Nanobody variants against an ABC transporter domain-containing protein

The target, an ABC transporter domain-containing protein: MIKISDLTVKYKNEKAIDSLSLSIEKGKTYAIIGKSGCGKTTLLYTIAGLISNYEGKLEIEGETSLILQNLGLFNWFTVYKNIELGLNKYKFTKKQKEKLVNDVLKELDLLSFKNKYPKELSGGQKQRVAIARTIISNPETLLLDEATSALDSINKEKIQDLLLDIKDKRNNTMILVTHSIEEAVFLGEYIVVMKDGKIHSIINNRYFGDKDIRKKQEYIEICNEVRGKLYD

The starting nanobody, numbered sequentially along its chain: EVQLVESGGGLVQPGRSLTLSCAASGSILQFYVTGWYRQAPGKQRELVAAISLFGTKYADSVKGRFTISRDNAKNSIYLQMNSLRPEDTALYYCARNGLYDILELYWGQGTQVTVSS

Computed backbone of the complex, before any changes:
Amino acid sequence: MIKISDLTVKYKNEKAIDSLSLSIEKGKTYAIIGKSGCGKTTLLYTIAGLISNYEGKLEIEGETSLILQNLGLFNWFTVYKNIELGLNKYKFTKKQKEKLVNDVLKELDLLSFKNKYPKELSGGQKQRVAIARTIISNPETLLLDEATSALDSINKEKIQDLLLDIKDKRNNTMILVTHSIEEAVFLGEYIVVMKDGKIHSIINNRYFGDKDIRKKQEYIEICNEVRGKLYD
Amino acid sequence: EVQLVESGGGLVQPGRSLTLSCAASGSILQFYVTGWYRQAPGKQRELVAAISLFGTKYADSVKGRFTISRDNAKNSIYLQMNSLRPEDTALYYCARNGLYDILELYWGQGTQVTVSS
């Protein structure tokens, strides 16, 4: 459960977030969408604990883990070492870390790459490494900052499918920021439309969880509803 | 329009300390993999230290002597260089990874460190 009450975040006399209230239900996926400059990334980073100079109240149950748009991979570390960084704030033995890293490598189909470096990976594989680092500690809440924006449409859909599979398997709370209506509809159980640092509307996605939704007329219906809210 | 500006270089005696600083504009360093590289005459540019939200990395040659840190309020990273050796003589660069291509690096102009008695 994440409860946001009258949150205000300022940058140099401008309100990036303006008295925003939102409740995030445990085990649900919230897709935050809005035009550039609407405050969606500021909101995500505030929930992540990276922006602490705010007014209002922020109540967060459990640990959060963040996937950055730039992935945050160390090019001088192997895949194994990059993923192991996700355990740094915890007290695990060397044997425990090794098991956790190998398990997540298997889960994300990265086991054959564990001794490789980021420059030896495809864009999609780099993204799977960042996802692995994020989920390895089994966080209560996953936070995704436009995590597929650098990928072509085929690889973007593969990562979106993977994220939905992780959600089904681990039942995390998930909060993602995106500018893509398609991504918001595919991944979001609730679609939060933001404008000018405020919540404009929240759409309950009645088709959430359907992995074949991209092939269906219902997909077009929801995308059009979201588009209408973005531009109304 | 990311700009990285290094400072703090100079001439020092072996065994002494220096602190390098790198201030950024046009991006918020906190959200990137950033760090220090160095290039000695006739050698390739090499990593010295890097920092991100997820951890730090040091070159083996500087472990235990150098410390990288970040001040988010000043949008700056620092390199504390202790027990300096003549082998540390180099042009030191601040760098940040790319947003879309993490292998791409954006560089500062560099600051010279010379360790000589």
């Amino acid at each position: 459960m994440i409860k946001i009450s009258d949150l205000t975040v300022k940058y140099k006399n401008e309100k990036a977030i303006d008295s925003l209230s939102l409740s995030i239900e445990k085990g649900k996926t919230y897709a935050i969408i809005g035009k550039s400059g609407c405050g969606k990334t500021t909101l995500l980073y505030t929930i992540a604990g990276l922006i602490s100079n705010y007014e209002g109240k922020l109540e967060i149950e459990g640990e959060t883990s963040l996937i950055l748009q730039n992935l945050g991979l160390f090019n001088w570390f192997t895949v194994y070492k990059n993923i192991e960084l996700g355990l740094n704030k915890y007290k695990f033995t060397k044997k425990q870390k090794e098991k956790l890293v190998n398990d997540v490598l298997k889960e994300l189909d990265l086991l054959s790459f564990k001794n490789k470096y980021p420059k030896e990976l495809s864009g999609g594989q780099k993204q799977r490494v960042a996802i692995a680092r994020t989920i390895i500690s089994n966080p209560e809440t996953l936070l995704l900052d436009e995590a597929t924006s650098a990928l072509d449409s085929i690889n973007k859909e593969k990562i979106q499918d993977l994220l939905l599979d992780i959600k089904d398997k681990r039942n995390n709370t998930m909060i993602l920021v995106t500018h893509s209506i398609e991504e918001a509809v595919f991944l979001g159980e609730y679609i939060v439309v933001m404008k000018d640092g405020k919540i404009h509307s929240i759409i309950n996605n009645r088709y959430f969880g359907d992995k074949d939704i991209r092939k269906k007329q219902e997909y077009i219906e929801i995308c059009n509803e979201v588009r209408g809210k973005l531009y109304d | 329009e990311v700009q990285l500006v290094e400072s703090g270089g100079g001439l020092v005696q072996p065994g002494r300390s220096l602190t390098l600083s790198c201030a950024a504009s046009g991006s918020i360093l906190q959200f990137y993999v950033t760090g220090w590289y160095r290039q000695a005459p006739g050698k390739q540019r090499e990593l010295v230290a890097a920092i991100s939200l997820f951890g730090t990395k040091y070159a083996d040659s500087v472990k235990g002597r150098f410390t990288i840190s970040r001040d988010n309020a000043k949008n700056s990273i620092y390199l504390q260089m202790n027990s300096l050796r003549p082998e540390d003589t180099a042009l030191y660069y601040c760098a940040r990874n790319g947003l879309y291509d993490i292998l791409e690096l954006y560089w500062g102009q560099g600051t010279q460190v010379t360790v000589s008695s």

None of these binders was made or assayed; all structures and binding effects are predictions.

The first variant combined F54W in CDR2 with I102P in CDR3. Phe54 lay against target Leu68, Gly72, Leu85 and Arg133, its backbone hydrogen-bonded to Asn88. Ile102 touched target Asn70, Leu73 and Lys126, with a backbone hydrogen bond to Asn75. Predicted binding improved, and both edits were carried forward. Trp54 kept the same partners, whereas Pro102 only grazed the target and binder Leu103 lost contact with target Asn75. The larger ring may have filled its site better, though neither edit was tried alone.

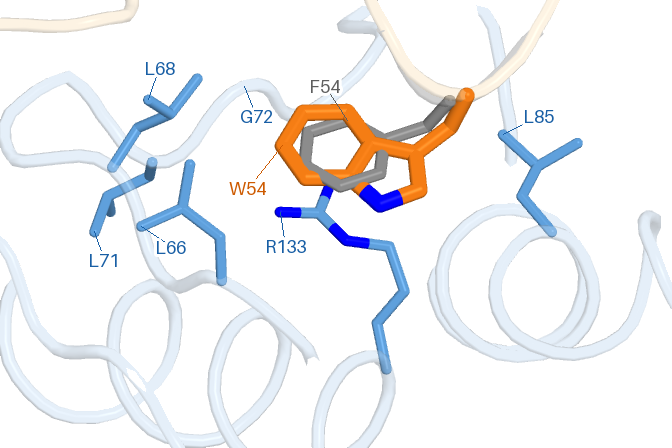
F54W beside target Leu68, Gly72, Leu85 and Arg133, with the old side chain gray, the new one orange and target residues blue. Throughout, dashed lines are the polar contacts of just the one model drawn; the discussion ignores those that don't recur across predictions.

Next came V33Y in CDR1, where the valine rested against target Gly72, Phe74 and Trp76. The calculation strongly disfavored it. The nanobody could not be placed with confidence, so there were no new contacts to interpret. Tyrosine was perhaps too bulky for a space that suited valine.

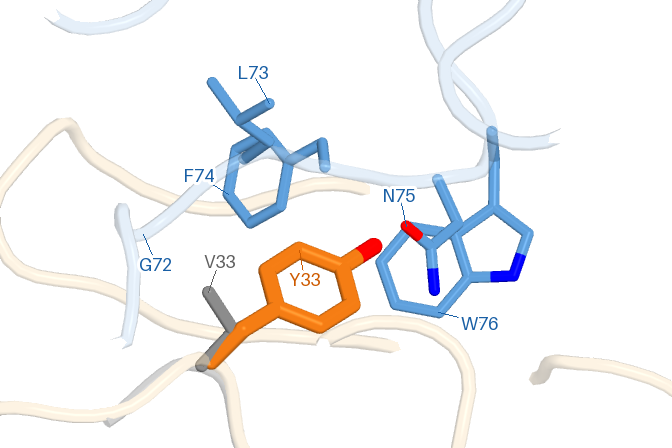
V33Y overlaid on the earlier design's pose, near target Gly72, Phe74 and Trp76.

W54D put aspartate where tryptophan met target Leu68, Gly72, Leu85 and Arg133. This was a far poorer predicted binder than the best design so far, and its position on the target was uncertain. Despite the nearby arginine, a short, charged side chain probably could not replace a broad ring against the leucines.

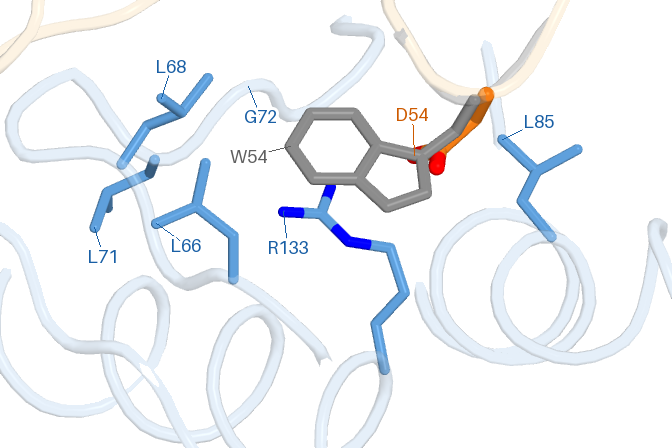
W54D overlaid on the earlier design's pose, with target Leu68, Leu85 and Arg133.

Y32L replaced the CDR1 tyrosine that leaned on target Asn70. Predicted binding was reduced. Leu32 hardly reached that asparagine, and binder Leu99 lost target Gln69, although binder Pro102 gained a backbone hydrogen bond to target Asn75. A flat ring may have covered the Asn70 amide better than a branched chain could.

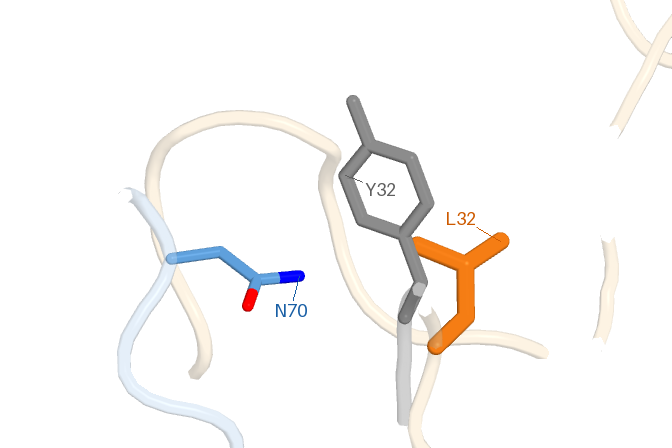
Y32L next to target Asn70.

In CDR3, L99D exchanged a leucine touching target Gln69 for aspartate. The variant was favored by the calculation and became the best design so far. Asp99 made a backbone-to-backbone hydrogen bond with target Asn70. Binder Tyr100 took over the Gln69 contact, while binder Pro102 and Leu103 engaged target Asn75 through a backbone hydrogen bond and packing, respectively. Aspartate plausibly suited these polar surroundings and let the loop settle differently.

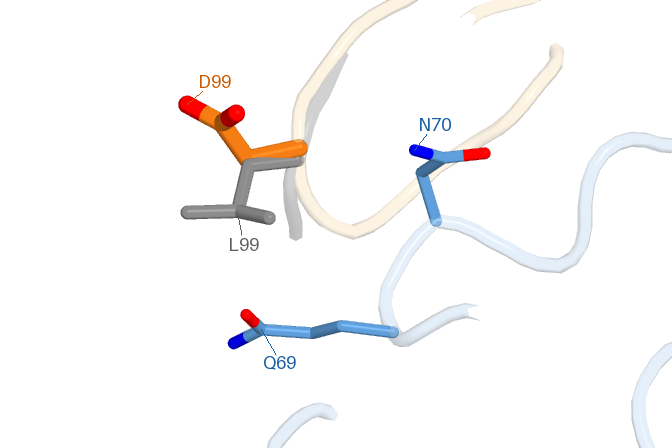
L99D with target Gln69 and Asn70.

S52R introduced arginine where a small CDR2 serine sat against target Phe74. The edit was predicted to be very harmful. No reliable arrangement of the complex emerged, and the likeliest reading is that a long, charged side chain had no room there.

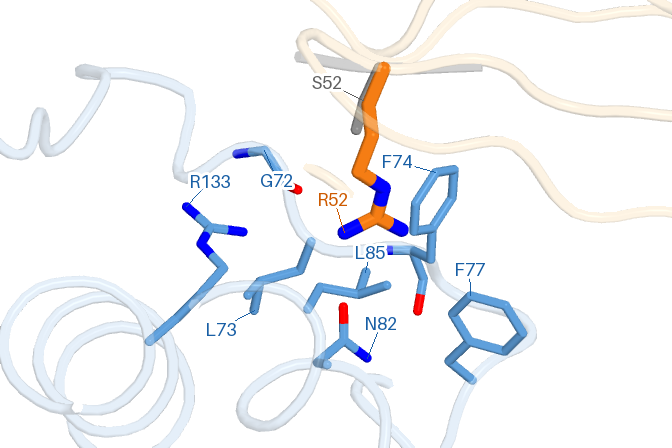
S52R overlaid on the earlier design's pose, among target Phe74, Phe77, Leu85 and Arg133.

V33W put tryptophan in place of the valine, which at this stage contacted target Gly72 and Phe74. The result was expected to be a much weaker binder. Trp33 nevertheless kept both partners, reached target Leu85 and hydrogen-bonded to the Gly72 backbone. Binder Gln30 also gained a hydrogen bond to the target Leu50 backbone, while binder Leu103 lost target Lys126. These contacts do not explain so large a drop, though crowding might.

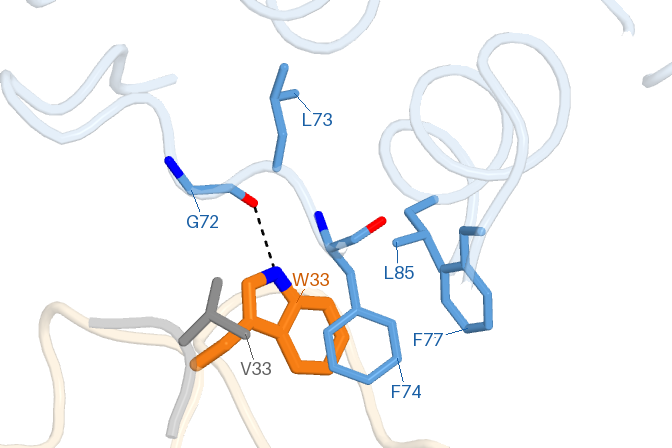
V33W with target Gly72, Phe74 and Leu85.

F31V and L103I were made together. Phe31, in CDR1, touched target Tyr45 and Leu50 and had a backbone hydrogen bond to Asn70; Leu103 lay against target Asn75, Lys119 and Lys126. The pair gave a better predicted binder and was kept. Val31 retained Tyr45 and the hydrogen bond but traded Leu50 for target Leu68, and Ile103 traded Asn75 for target Pro118. Binder Val33 and Ala50 both picked up target Trp76, while binder Tyr100 left target Gln69. The nanobody may have seated more snugly, but the gain cannot be assigned to either edit.

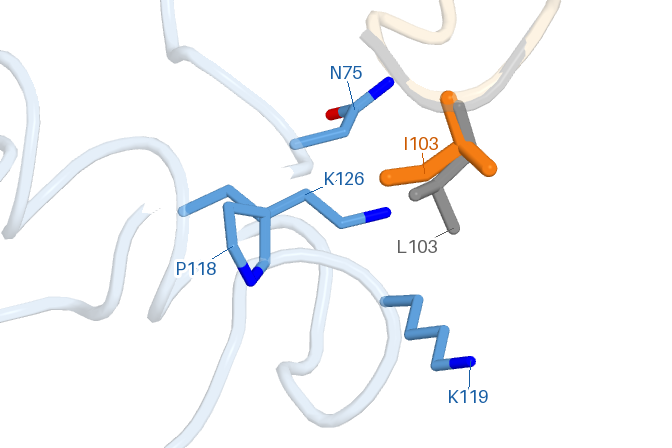
L103I among target Asn75, Pro118, Lys119 and Lys126.

Another variant paired T56F with Y100T. Thr56, in CDR2, only brushed target Phe74 and Phe77, and Tyr100, in CDR3, rested on target Ala150. Predicted binding was essentially unchanged, and the edits were not kept. Both new residues made only glancing contact with the same partners, and binder Pro102 lost its hydrogen bond to target Asn75. Both positions appeared peripheral.

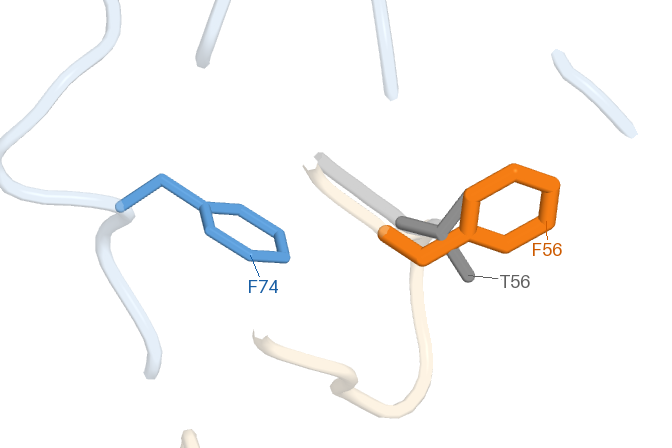
T56F beside target Phe74.

Q30M and K57F altered a CDR1 glutamine touching target Leu50 and a CDR2 lysine lying along target Phe74 and Phe77. Together they were predicted to be harmless but no real help, so the best design so far stood. Met30 still touched Leu50, and Phe57 met target Trp76 and Phe77. Binder Asn97 gained a hydrogen bond to target Asn70 and binder Pro102 reached target Leu71, but framework Tyr37 of the binder lost Trp76. Gains and losses may have cancelled.

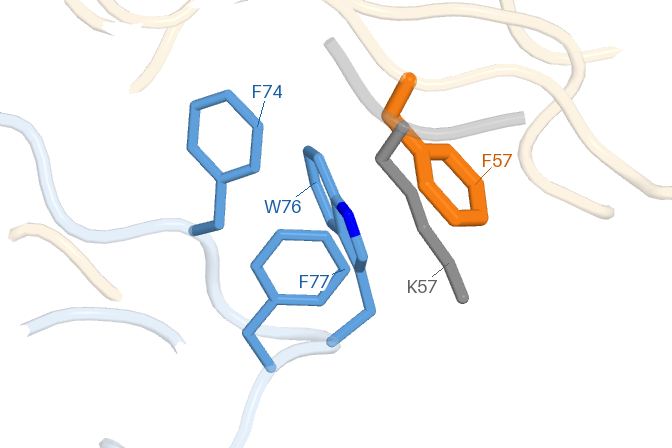
K57F with target Phe74, Trp76 and Phe77.

Y32S with W54I replaced the tyrosine on target Asn70 and the tryptophan spanning target Leu68, Gly72, Leu85 and Arg133. Predicted binding was greatly reduced. Ser32 scarcely met Asn70, and Ile54 lost Leu68 and Gly72 while keeping its backbone hydrogen bond to target Asn88. Both smaller side chains probably left surface uncovered, consistent with the earlier single edits, though their shares could not be separated.

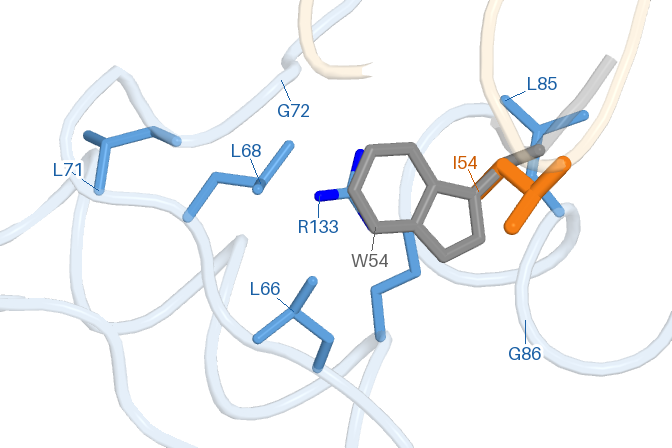
W54I among target Leu68, Gly72, Leu85 and Arg133.

A50W was combined with I103Q. Ala50, in CDR2, sat against target Phe74 and Trp76, and Ile103 against target Pro118, Lys119 and Lys126. This variant was heavily disfavored by the calculation. Trp50 kept only Trp76, while binder Tyr37 lost that residue and binder Lys57 lost Phe74. Gln103 retained only Lys119 among its old partners. New hydrogen bonds, from Gln103 to target Asn75 and between the backbones of binder Asp99 and target Asn70, did not compensate. Crowding at position 50, lost nonpolar packing at 103, or both could have been responsible.

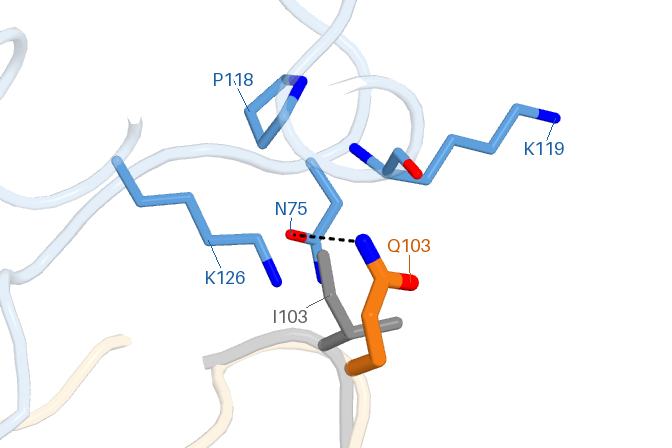
I103Q with target Asn75, Pro118, Lys119 and Lys126.

W54M and D99S changed the tryptophan against target Leu68, Gly72, Leu85 and Arg133, and an aspartate that by now only skimmed target Gln69 and Asn70. A far poorer predicted binder resulted. Met54 held Leu85 and Arg133 but lost the other packing and the hydrogen bond to target Asn88; Ser99 formed a backbone-to-backbone bond with Asn70. Loss of the ring would fit the other results at position 54, although D99S may have contributed.

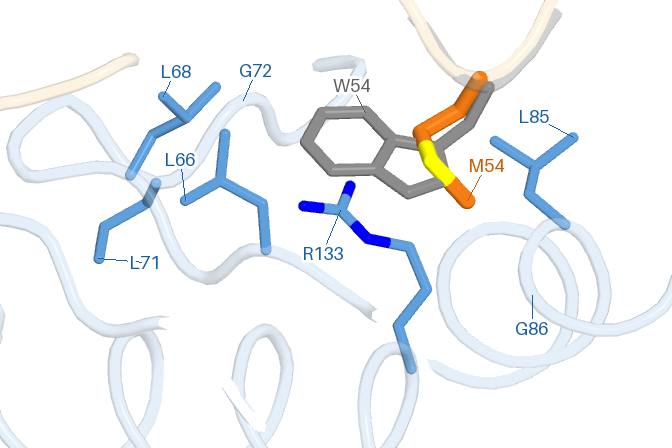
W54M beside target Leu68, Gly72, Leu85 and Arg133.

V33W was then tried in the design carrying Val31 and Ile103, where Val33 touched target Gly72, Phe74 and Trp76. Predicted binding was reduced, though less severely than before. Trp33 again hydrogen-bonded to the Gly72 backbone, and it reached target Phe77 and Leu85 but gave up Trp76. Binder Pro102 gained target Leu73. Once more, a large ring seemed to fit poorly here despite its added contacts.

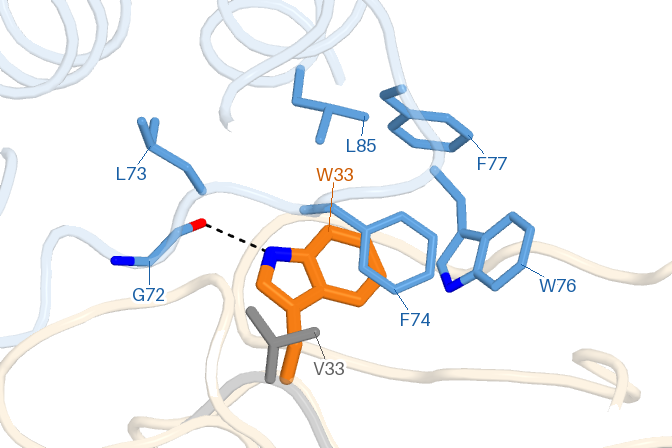
V33W among target Gly72, Phe74, Trp76, Phe77 and Leu85.

V33T and G98P changed that same valine, against target Gly72, Phe74 and Trp76, and a CDR3 glycine in faint contact with target Asn70. The combination was predicted to be very harmful. Thr33 kept only Phe74, and Pro98 just grazed Trp76. Binder Lys57 lost Phe74, binder Asp101 its salt bridge to target Lys126, and binder Pro102 its hydrogen bond to target Asn75. Proline may have distorted CDR3, and threonine's hydroxyl may have been ill suited to the aromatic patch; neither effect was isolated.

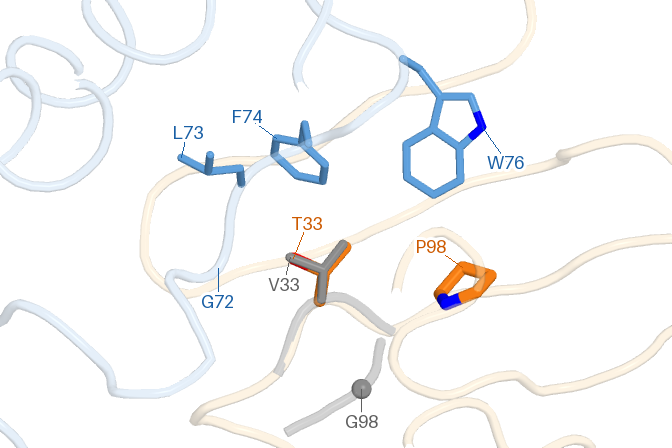
V33T and G98P with target Gly72, Phe74 and Trp76.

Q30G removed the side chain that lay on target Leu50. The variant was expected to be a weaker binder. Gly30 made no consistent target contact, although CDR3 gained contacts with target Gln69, Asn70 and Leu73. Since methionine had been tolerated alongside K57F, position 30 probably needed a side chain long enough to reach Leu50, and glycine may also have loosened the loop.

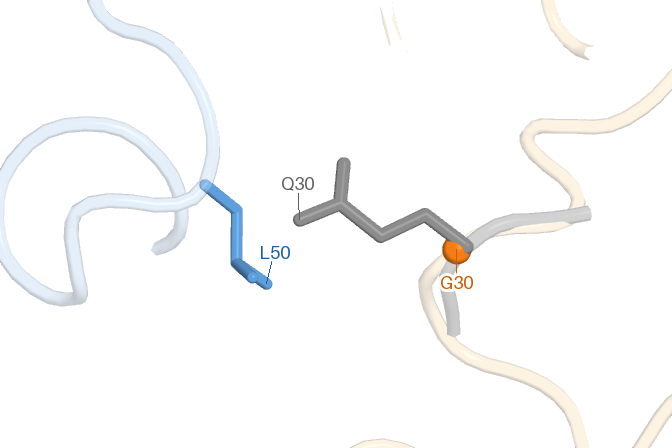
Q30G next to target Leu50.

The best design overall, a far better predicted binder than the start with a confidently modelled interface, carried F31V, F54W, L99D, I102P and L103I: EVQLVESGGGLVQPGRSLTLSCAASGSILQVYVTGWYRQAPGKQRELVAAISLWGTKYADSVKGRFTISRDNAKNSIYLQMNSLRPEDTALYYCARNGDYDPIELYWGQGTQVTVSS

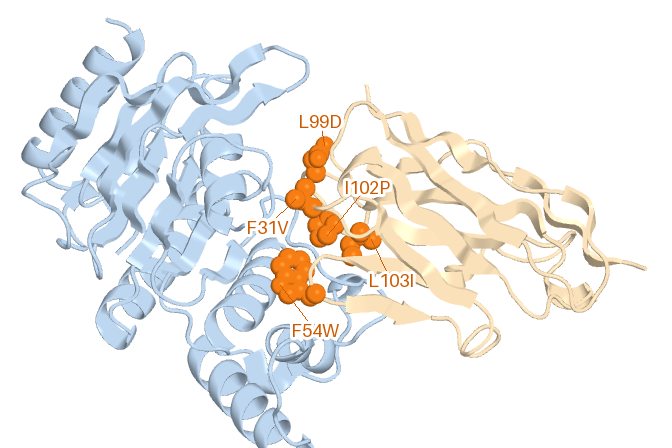
The final complex, with the target pale blue, the binder pale orange and side chains that differ from the start shown as orange spheres.

For this target, the predictions favored a large aromatic residue at binder position 54, covering target Leu68, Gly72, Leu85 and Arg133, with a backbone hydrogen bond to Asn88. Around target Phe74 and Trp76, where the target supplies the rings, they favored compact binder residues: Val33, Ala50 and Ser52, flanked by framework Tyr37 and Leu47. In CDR1, the preferred design had a long side chain at 30 reaching target Leu50, Val31 against target Tyr45 and Leu68, and the Tyr32 ring on target Asn70. In CDR3, it had aspartate rather than leucine at 99, Asp101 paired with target Lys126, the Pro102 backbone bonded to target Asn75, and nonpolar Ile103 against target Pro118, Lys119 and Lys126. Binder positions 56, 57 and 100 tolerated the paired edits tried.

The predictions argued against bulky residues at binder positions 33 and 52, losing the rings at 32 and 54, and glycine at 30. On the weaker evidence of paired edits, they also disfavored Trp50, Gln103, Thr33 and Pro98. Extra contacts or hydrogen bonds alone did not ensure better predicted binding.